Side-chain swaps in a minibinder directed at an arrestin-like protein

The target is an arrestin-like N-terminal domain-containing protein from Pirellulaceae, possibly a single domain of it: MNLEPKIEITLDRPNRTYLPDDELIASFEIKGTRPSEVQAIEASVLWYTEGTGEEDLATHDFRRLLPIDRNDADLTKRRKFQTRLPRSPLSYQGLIVKIRWAVRVRVFMHQGKEYMEEVPFNLGELAPAVPIATKRSSRKRADDAA

The starting design is a 71-residue minibinder: SNYFIRKLRSFLEVVKDAHKKVPDSPNFGKFQAQINEIQKLIDKGGYSEKEFKEIKMMELALLMEIDKDQQ

Predicted complex (target, then binder):
Amino acid sequence: MNLEPKIEITLDRPNRTYLPDDELIASFEIKGTRPSEVQAIEASVLWYTEGTGEEDLATHDFRRLLPIDRNDADLTKRRKFQTRLPRSPLSYQGLIVKIRWAVRVRVFMHQGKEYMEEVPFNLGELAPAVPIATKRSSRKRADDAA
Amino acid sequence: SNYFIRKLRSFLEVVKDAHKKVPDSPNFGKFQAQINEIQKLIDKGGYSEKEFKEIKMMELALLMEIDKDQQ
């Protein structure tokens, strides 16, 4: 596939590991498309469970960017946001249940197509210096809790 | 709301299922008591949004403790 927007997300720590009450700073940029093609952007800091039968998802921080809400209608340029991370839930990799944290950016195109990218991070114990693997682009998650 | 109650009850069933898998845990009785307390909170109803979130976090914390004992 060509001509898809590319969503680039970078976290302020290369190892993507944080403790409760830390500040997380995320940077994102939309590439491979023109500003006129982008209807809206949603940026989230969220966590979700896996292995509980019904996935549960909660949003810790949520931002929606519209051209009319900005002095600059170019939604594709690099932007940063920050949030103070909560004390719970911590990231958890259990046998039965997993708790995963991520920064997610969704891009809504005027044609009605939606693109999403996310970068996982660890909230809790310090991880080794090796970064946590980044999820691949183009993952489809049609709805987000808002 | 019926949505919130359904979500809490559904999650508690996951916790109960996990609890059954650790019958030999020295914490088995403690887990049962916590399940019973959470069940009472859910059945009481009338939650504020804050209370819903608190009950949900209680369920998750308990599931994690049971998960750790299963290992």

The site combines target strand residues W47, T49, D56, V97 and I99 with loop residues T52, E54, S88, P89, Y92, G94, L95 and I96. Binder helix 1 lies near target T52 and E54, while helix 3 covers most of the remainder. All structures and outcomes are computed rather than measured, with each effect drawn from a comparison of predicted interfaces. Each round is judged against the parent sequence, meaning the best design up to that point.

Round 1 swaps A to G at position 18, in helix 1. Given this swap, binding is expected to be greatly diminished. Binder A18 only grazes target I96, yet the variant cannot be placed reliably on the target. So slight a contact hardly explains the loss, and glycine may instead loosen the helix.

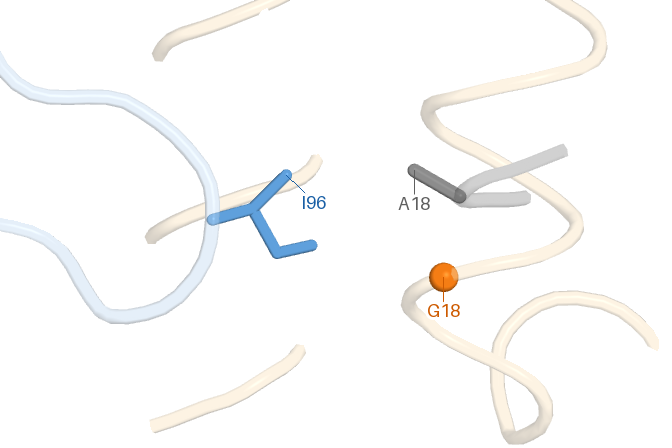
A to G at position 18 near target I96, overlaid on the parent pose, with the old side chain gray, the new residue orange and target residues blue. Dashes in these pictures mark polar contacts in a single prediction; the text counts only contacts that most of the models share.

Round 2 swaps R to K at position 6, in helix 1, and Q to D at position 71, the C-terminal residue. In silico, affinity declines sharply relative to the parent sequence. Binder R6 has no lasting target contact, whereas Q71 rests against target L95, and the variant has no dependable binding mode. An added charge beside leucine could be unfavorable, but the two swaps are not separated.

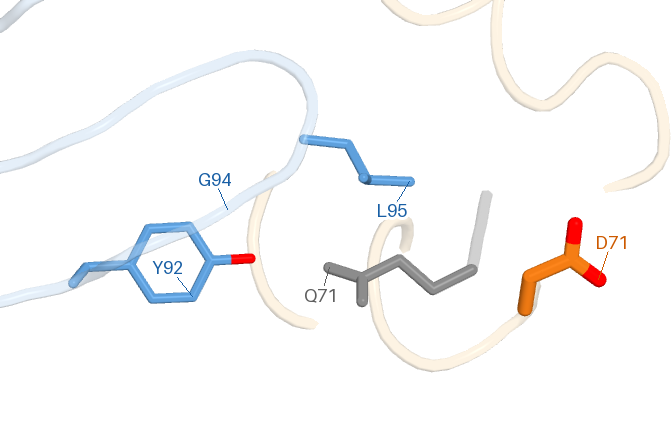
Q to D at position 71, overlaid on the parent pose, with target Y92, G94 and L95.

Round 3 swaps L to A at position 63, in helix 3. As long as this swap is included, the binder is predicted to fall far short of the parent sequence. Binder L63 sits against target V97, and with alanine the docking becomes uncertain. A methyl group is probably too short to maintain this hydrophobic contact.

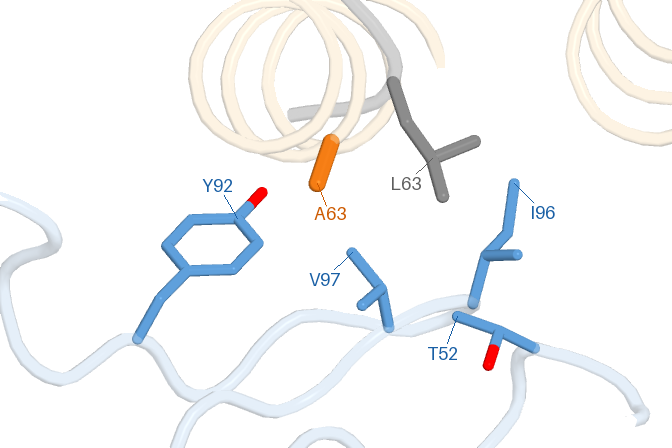
L to A at position 63, overlaid on the parent pose, with target T52, Y92, I96 and V97.

Round 4 swaps K to Y at position 7, in helix 1, and Q to L at position 71. Checked in silico, the pair looks like a major downgrade. In the parent, binder K7 forms a salt bridge with target E54 and binder Q71 meets target L95, but the variant's placement is unresolved. Tyrosine cannot supply the positive charge, a plausible cost, although either swap could contribute.

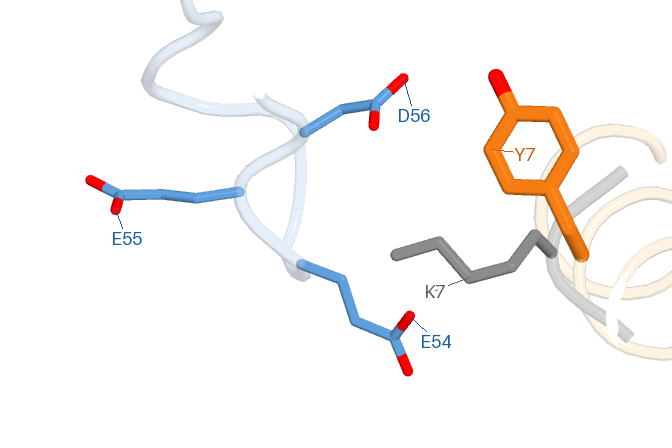
K to Y at position 7, overlaid on the parent pose, with target E54, E55 and D56.

Round 5 swaps M to F at position 64, in helix 3. With phenylalanine introduced, predicted affinity falls steeply. Binder M64 lies against target Y92 and I99 and makes a backbone hydrogen bond to that tyrosine. No reliable complex emerges for the variant, which suggests that a rigid ring crowds a space that flexible methionine can fit.

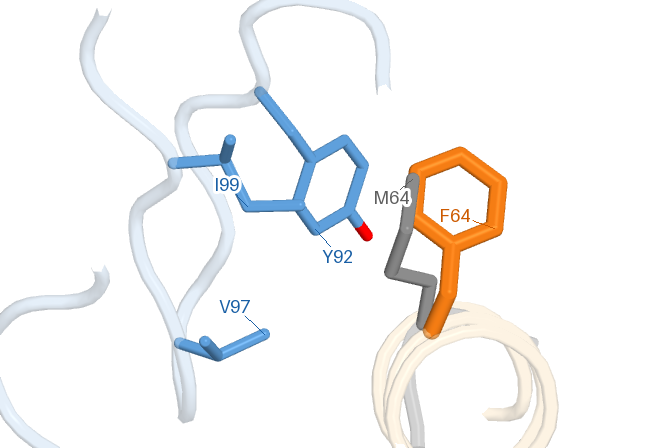
M to F at position 64, with target Y92, V97 and I99.

Round 6 swaps Q to Y at position 71. In models of the complex, the variant binds less favorably than the parent sequence. The terminal glutamine touches target L95, while the tyrosine variant is too uncertainly placed to assign contacts. A larger, aromatic side chain apparently offers no advantage at this edge of the site.

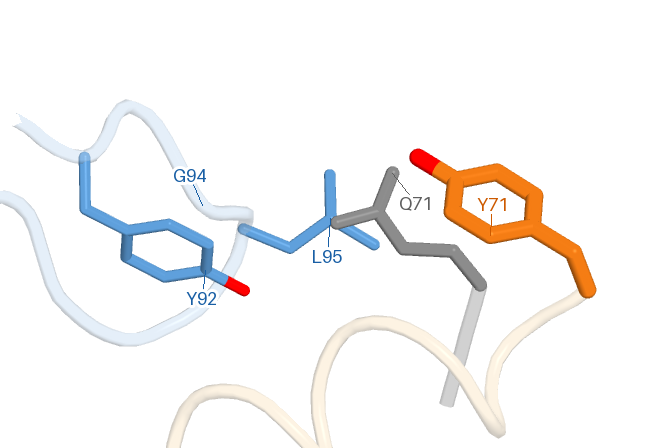
Q to Y at position 71, overlaid on the parent pose, with target Y92, G94 and L95.

Round 7 swaps G to A at position 29, in helix 2, and K to M at position 68, in helix 3. Given both swaps, weaker binding is expected. Binder G29 has no persistent target contact, K68 leans on target Y92, and the variant finds no well-defined position. Methionine could in principle offer similar packing, so the contacts do not explain the decline or assign it to either swap.

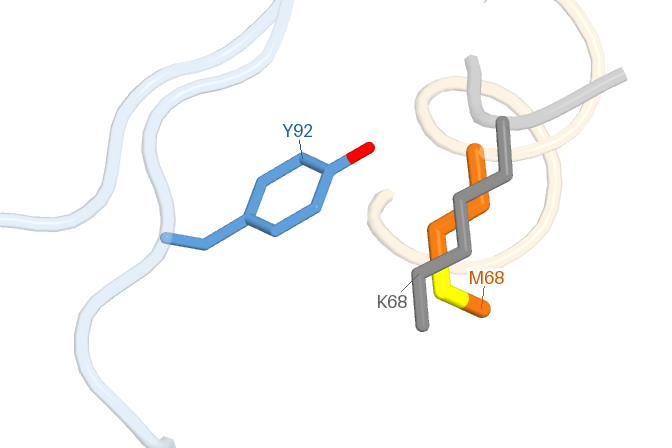
K to M at position 68, overlaid on the parent pose, with target Y92.

Round 8 swaps D to Q at position 67, in helix 3. Computed affinity drops far below that of the parent sequence. Binder D67 nestles into a target loop, hydrogen bonding to Y92 and to the backbone of L95, I96 and V97. The variant has no trustworthy placement. A compact carboxylate suits a cluster of backbone NH groups, and the longer, neutral glutamine probably cannot reproduce that arrangement.

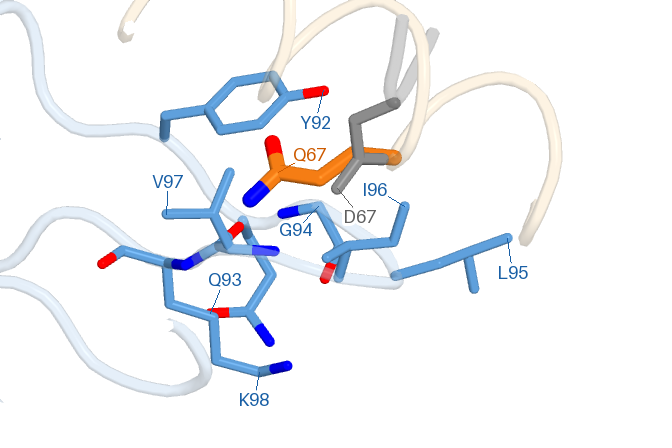
D to Q at position 67, overlaid on the parent pose, with target Y92 through K98.

Round 9 swaps D to I at position 67. With this swap included, the binder is expected to underperform the parent sequence by a wide margin. Its orientation on the target is again uncertain. Isoleucine has no side-chain hydrogen bond acceptor, so although target L95, I96 and V97 are hydrophobic, their backbone seems to be what matters here.

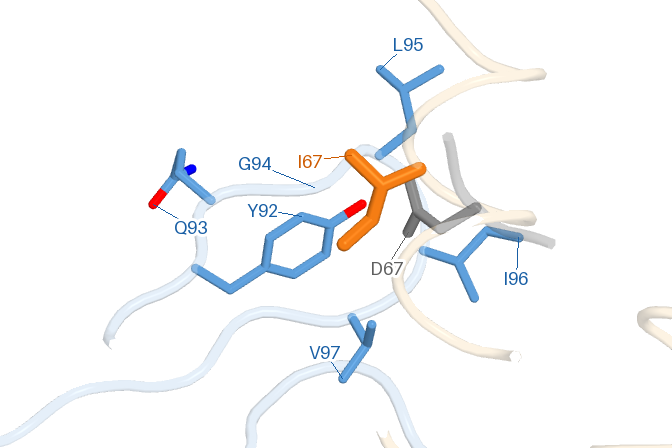
D to I at position 67, overlaid on the parent pose, with target Y92 through V97.

Round 10 swaps K to H at position 56 and D to F at position 67, both in helix 3. Assessed computationally, the pair is a large step down. Binder K56 forms a salt bridge with target D56 in the parent, while the variant gives no dependable complex. Mostly neutral histidine would weaken that pairing, and phenylalanine would forfeit the hydrogen bonds to the target loop. Rounds 8 and 9 suggest that losing the aspartate could suffice, leaving the histidine's effect unknown.

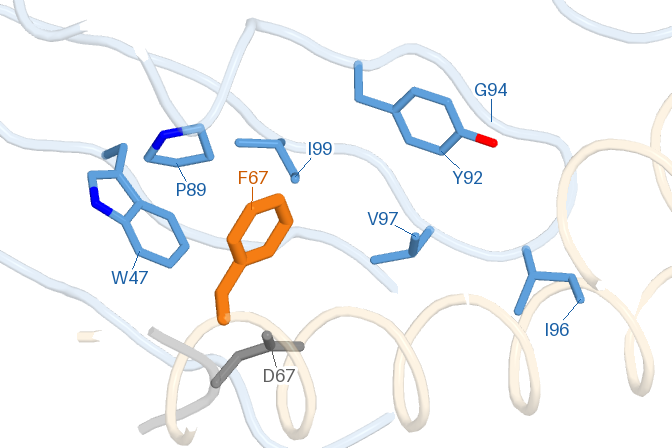
D to F at position 67, with target residues including Y92, G94, I96 and V97.

Round 11 swaps L to V at position 60, in helix 3. With valine introduced, predicted affinity holds about steady, and the parent sequence is retained. Binder L60 reaches target W47, P89 and I99, whereas V60 keeps only the tryptophan. Hydrophobic contact with that broad ring may be enough at this position.

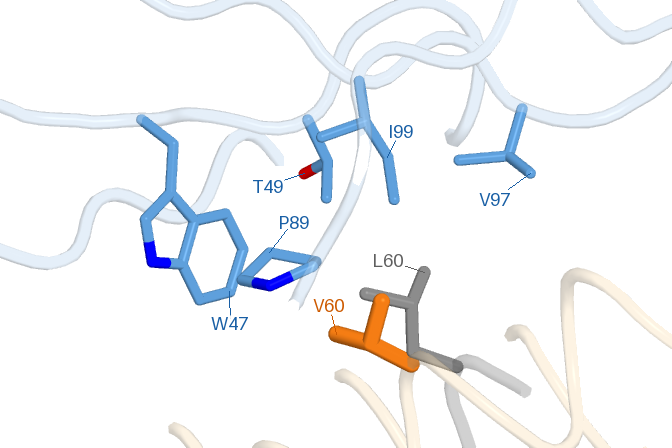
L to V at position 60, with target W47, T49, P89, V97 and I99.

Round 12 swaps M to Q at position 57, in helix 3. The modelled variant binds less favorably than the parent sequence. Binder M57 covers target S88 and P89, and with glutamine the binding mode is unclear. The side chains are similar in length, so the likely cost is a polar amide against the nonpolar proline ring.

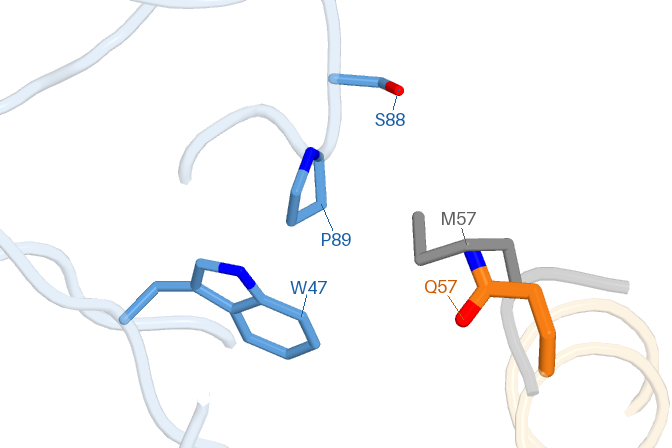
M to Q at position 57, with target W47, S88 and P89.

Round 13 swaps R to H at position 6 and K to L at position 68. Given this pair, binding is expected to be essentially unaltered, and neither swap is kept. Binder position 6 still has no regular partner, and L68 lies against target Y92 as lysine does. That contact plausibly relies on aliphatic carbons more than on charge.

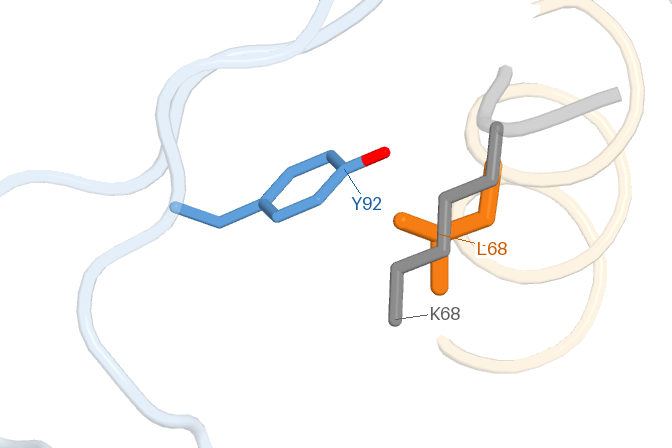
K to L at position 68, with target Y92.

Round 14 swaps S to T at position 10, in helix 1. In silico, affinity improves, and this variant becomes the parent sequence. Binder S10 only brushes target E54, and T10 has no consistent target contact, so the contacts do not account for the gain.

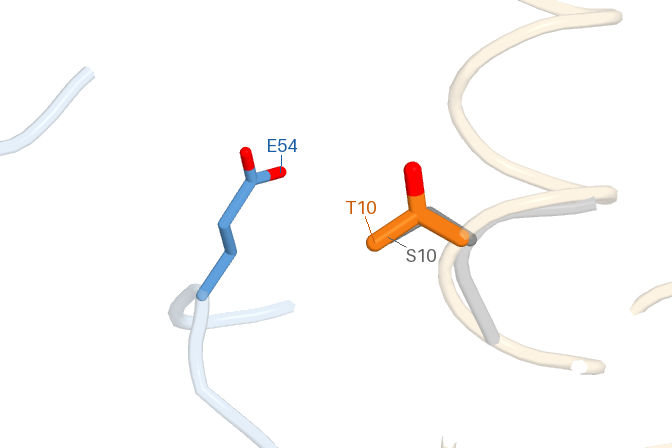
S to T at position 10, with target E54.

Round 15 swaps M to Q at position 64 and Q to V at position 70, both in helix 3. With both included, the binder is predicted to outbind the parent sequence, and they are carried forward. Binder Q64 keeps methionine's contacts with target Y92 and I99. Binder Q70 rests on target I96, whereas V70 only skims L95 and I96. No stronger contact is evident, and neither swap can be credited alone.

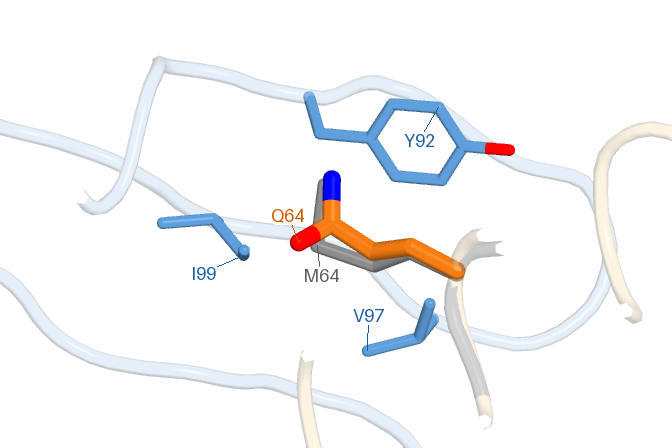
M to Q at position 64, with the earlier binder overlaid on the new pose beside target Y92, V97 and I99.

Round 16 swaps K to N at position 7. Checked in silico, this looks like a severe downgrade, and it is not kept. In the current parent, binder K7 forms its salt bridge with target D56, while N7 has no stable partner. Binder K56 also loses its packing against target D56, and binder Q71 loses a hydrogen bond to target Y92, although binder A18 gains contact with target I96. The positive charge probably helps seat the binder as a whole.

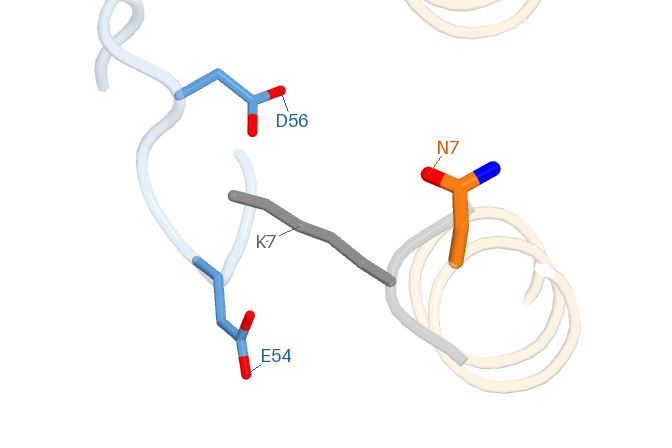
K to N at position 7, with target E54 and D56.

Round 17 swaps Q to V at position 64. With valine introduced, predicted affinity rises, and the swap joins the parent sequence. Binder Q64 touches target Y92 and I99, while V64 meets only Y92, so the gain does not come from wider contact. A compact, nonpolar side chain may suit this hydrophobic spot better than an amide or the bulky phenylalanine of round 5.

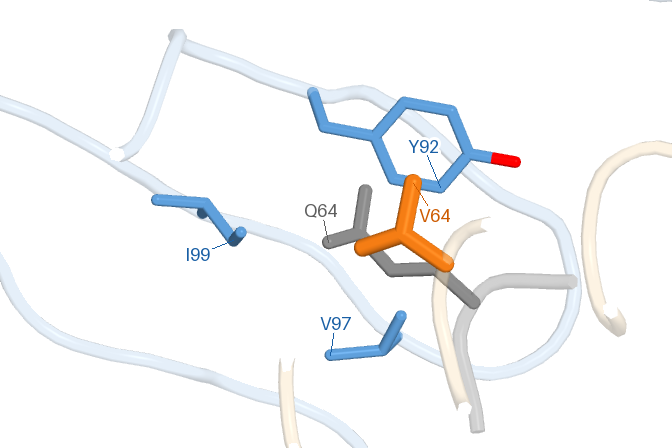
Q to V at position 64, with target Y92, V97 and I99.

Round 18 swaps F to K at position 11, in helix 1. In models of the complex, the variant binds about as favorably as the parent sequence, which stays in place. Binder F11 lies against target T52, whereas K11 hydrogen bonds to the backbone of target E54 and forms a salt bridge with target D56. The new polar contacts appear to offset the lost packing.

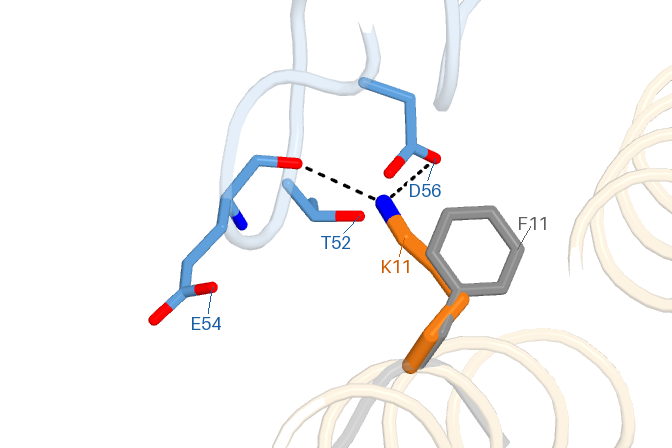
F to K at position 11, with target T52, E54 and D56.

The best design overall carries S to T at position 10, M to V at position 64 and Q to V at position 70. It ranks far above the start in predicted binding, and its interface is modelled with confidence.

Its sequence is: SNYFIRKLRTFLEVVKDAHKKVPDSPNFGKFQAQINEIQKLIDKGGYSEKEFKEIKMMELALLVEIDKDVQ

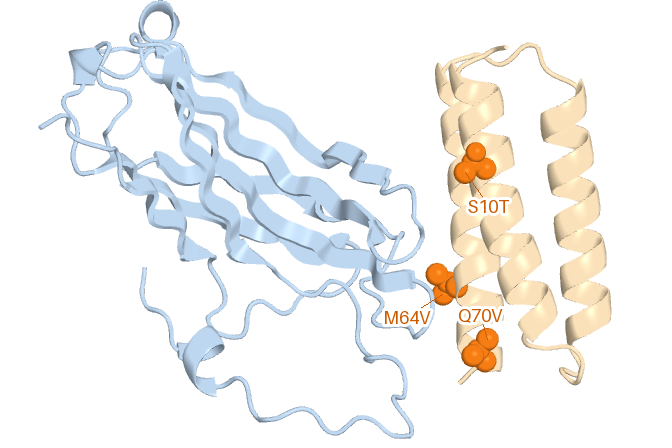
The final complex, with the target pale blue, the binder pale orange and the side chains that differ from the start as orange spheres.

The predictions favor a binder whose helix 3 places an aspartate at position 67 against target Y92 and the backbone of L95, I96 and V97. Along that helix they favor nonpolar side chains: methionine at 57 by target W47 and P89, leucine or valine at 60 on target W47, leucine at 63 on target V97, and a compact valine at 64 on target Y92. Binder position 68 appears to accept lysine or leucine. Facing acidic target E54 and D56, lysine is favored at binder position 7, and the lysine at 56 supplies another salt bridge, though it is never varied alone. Binder position 11 takes phenylalanine or lysine, and threonine is preferred to serine at 10 for reasons the contacts leave open. The predictions disfavor replacing binder D67, removing the charge at 7, shortening 63 to alanine, or introducing glycine at 18, glutamine at 57, phenylalanine at 64 or tyrosine at 71.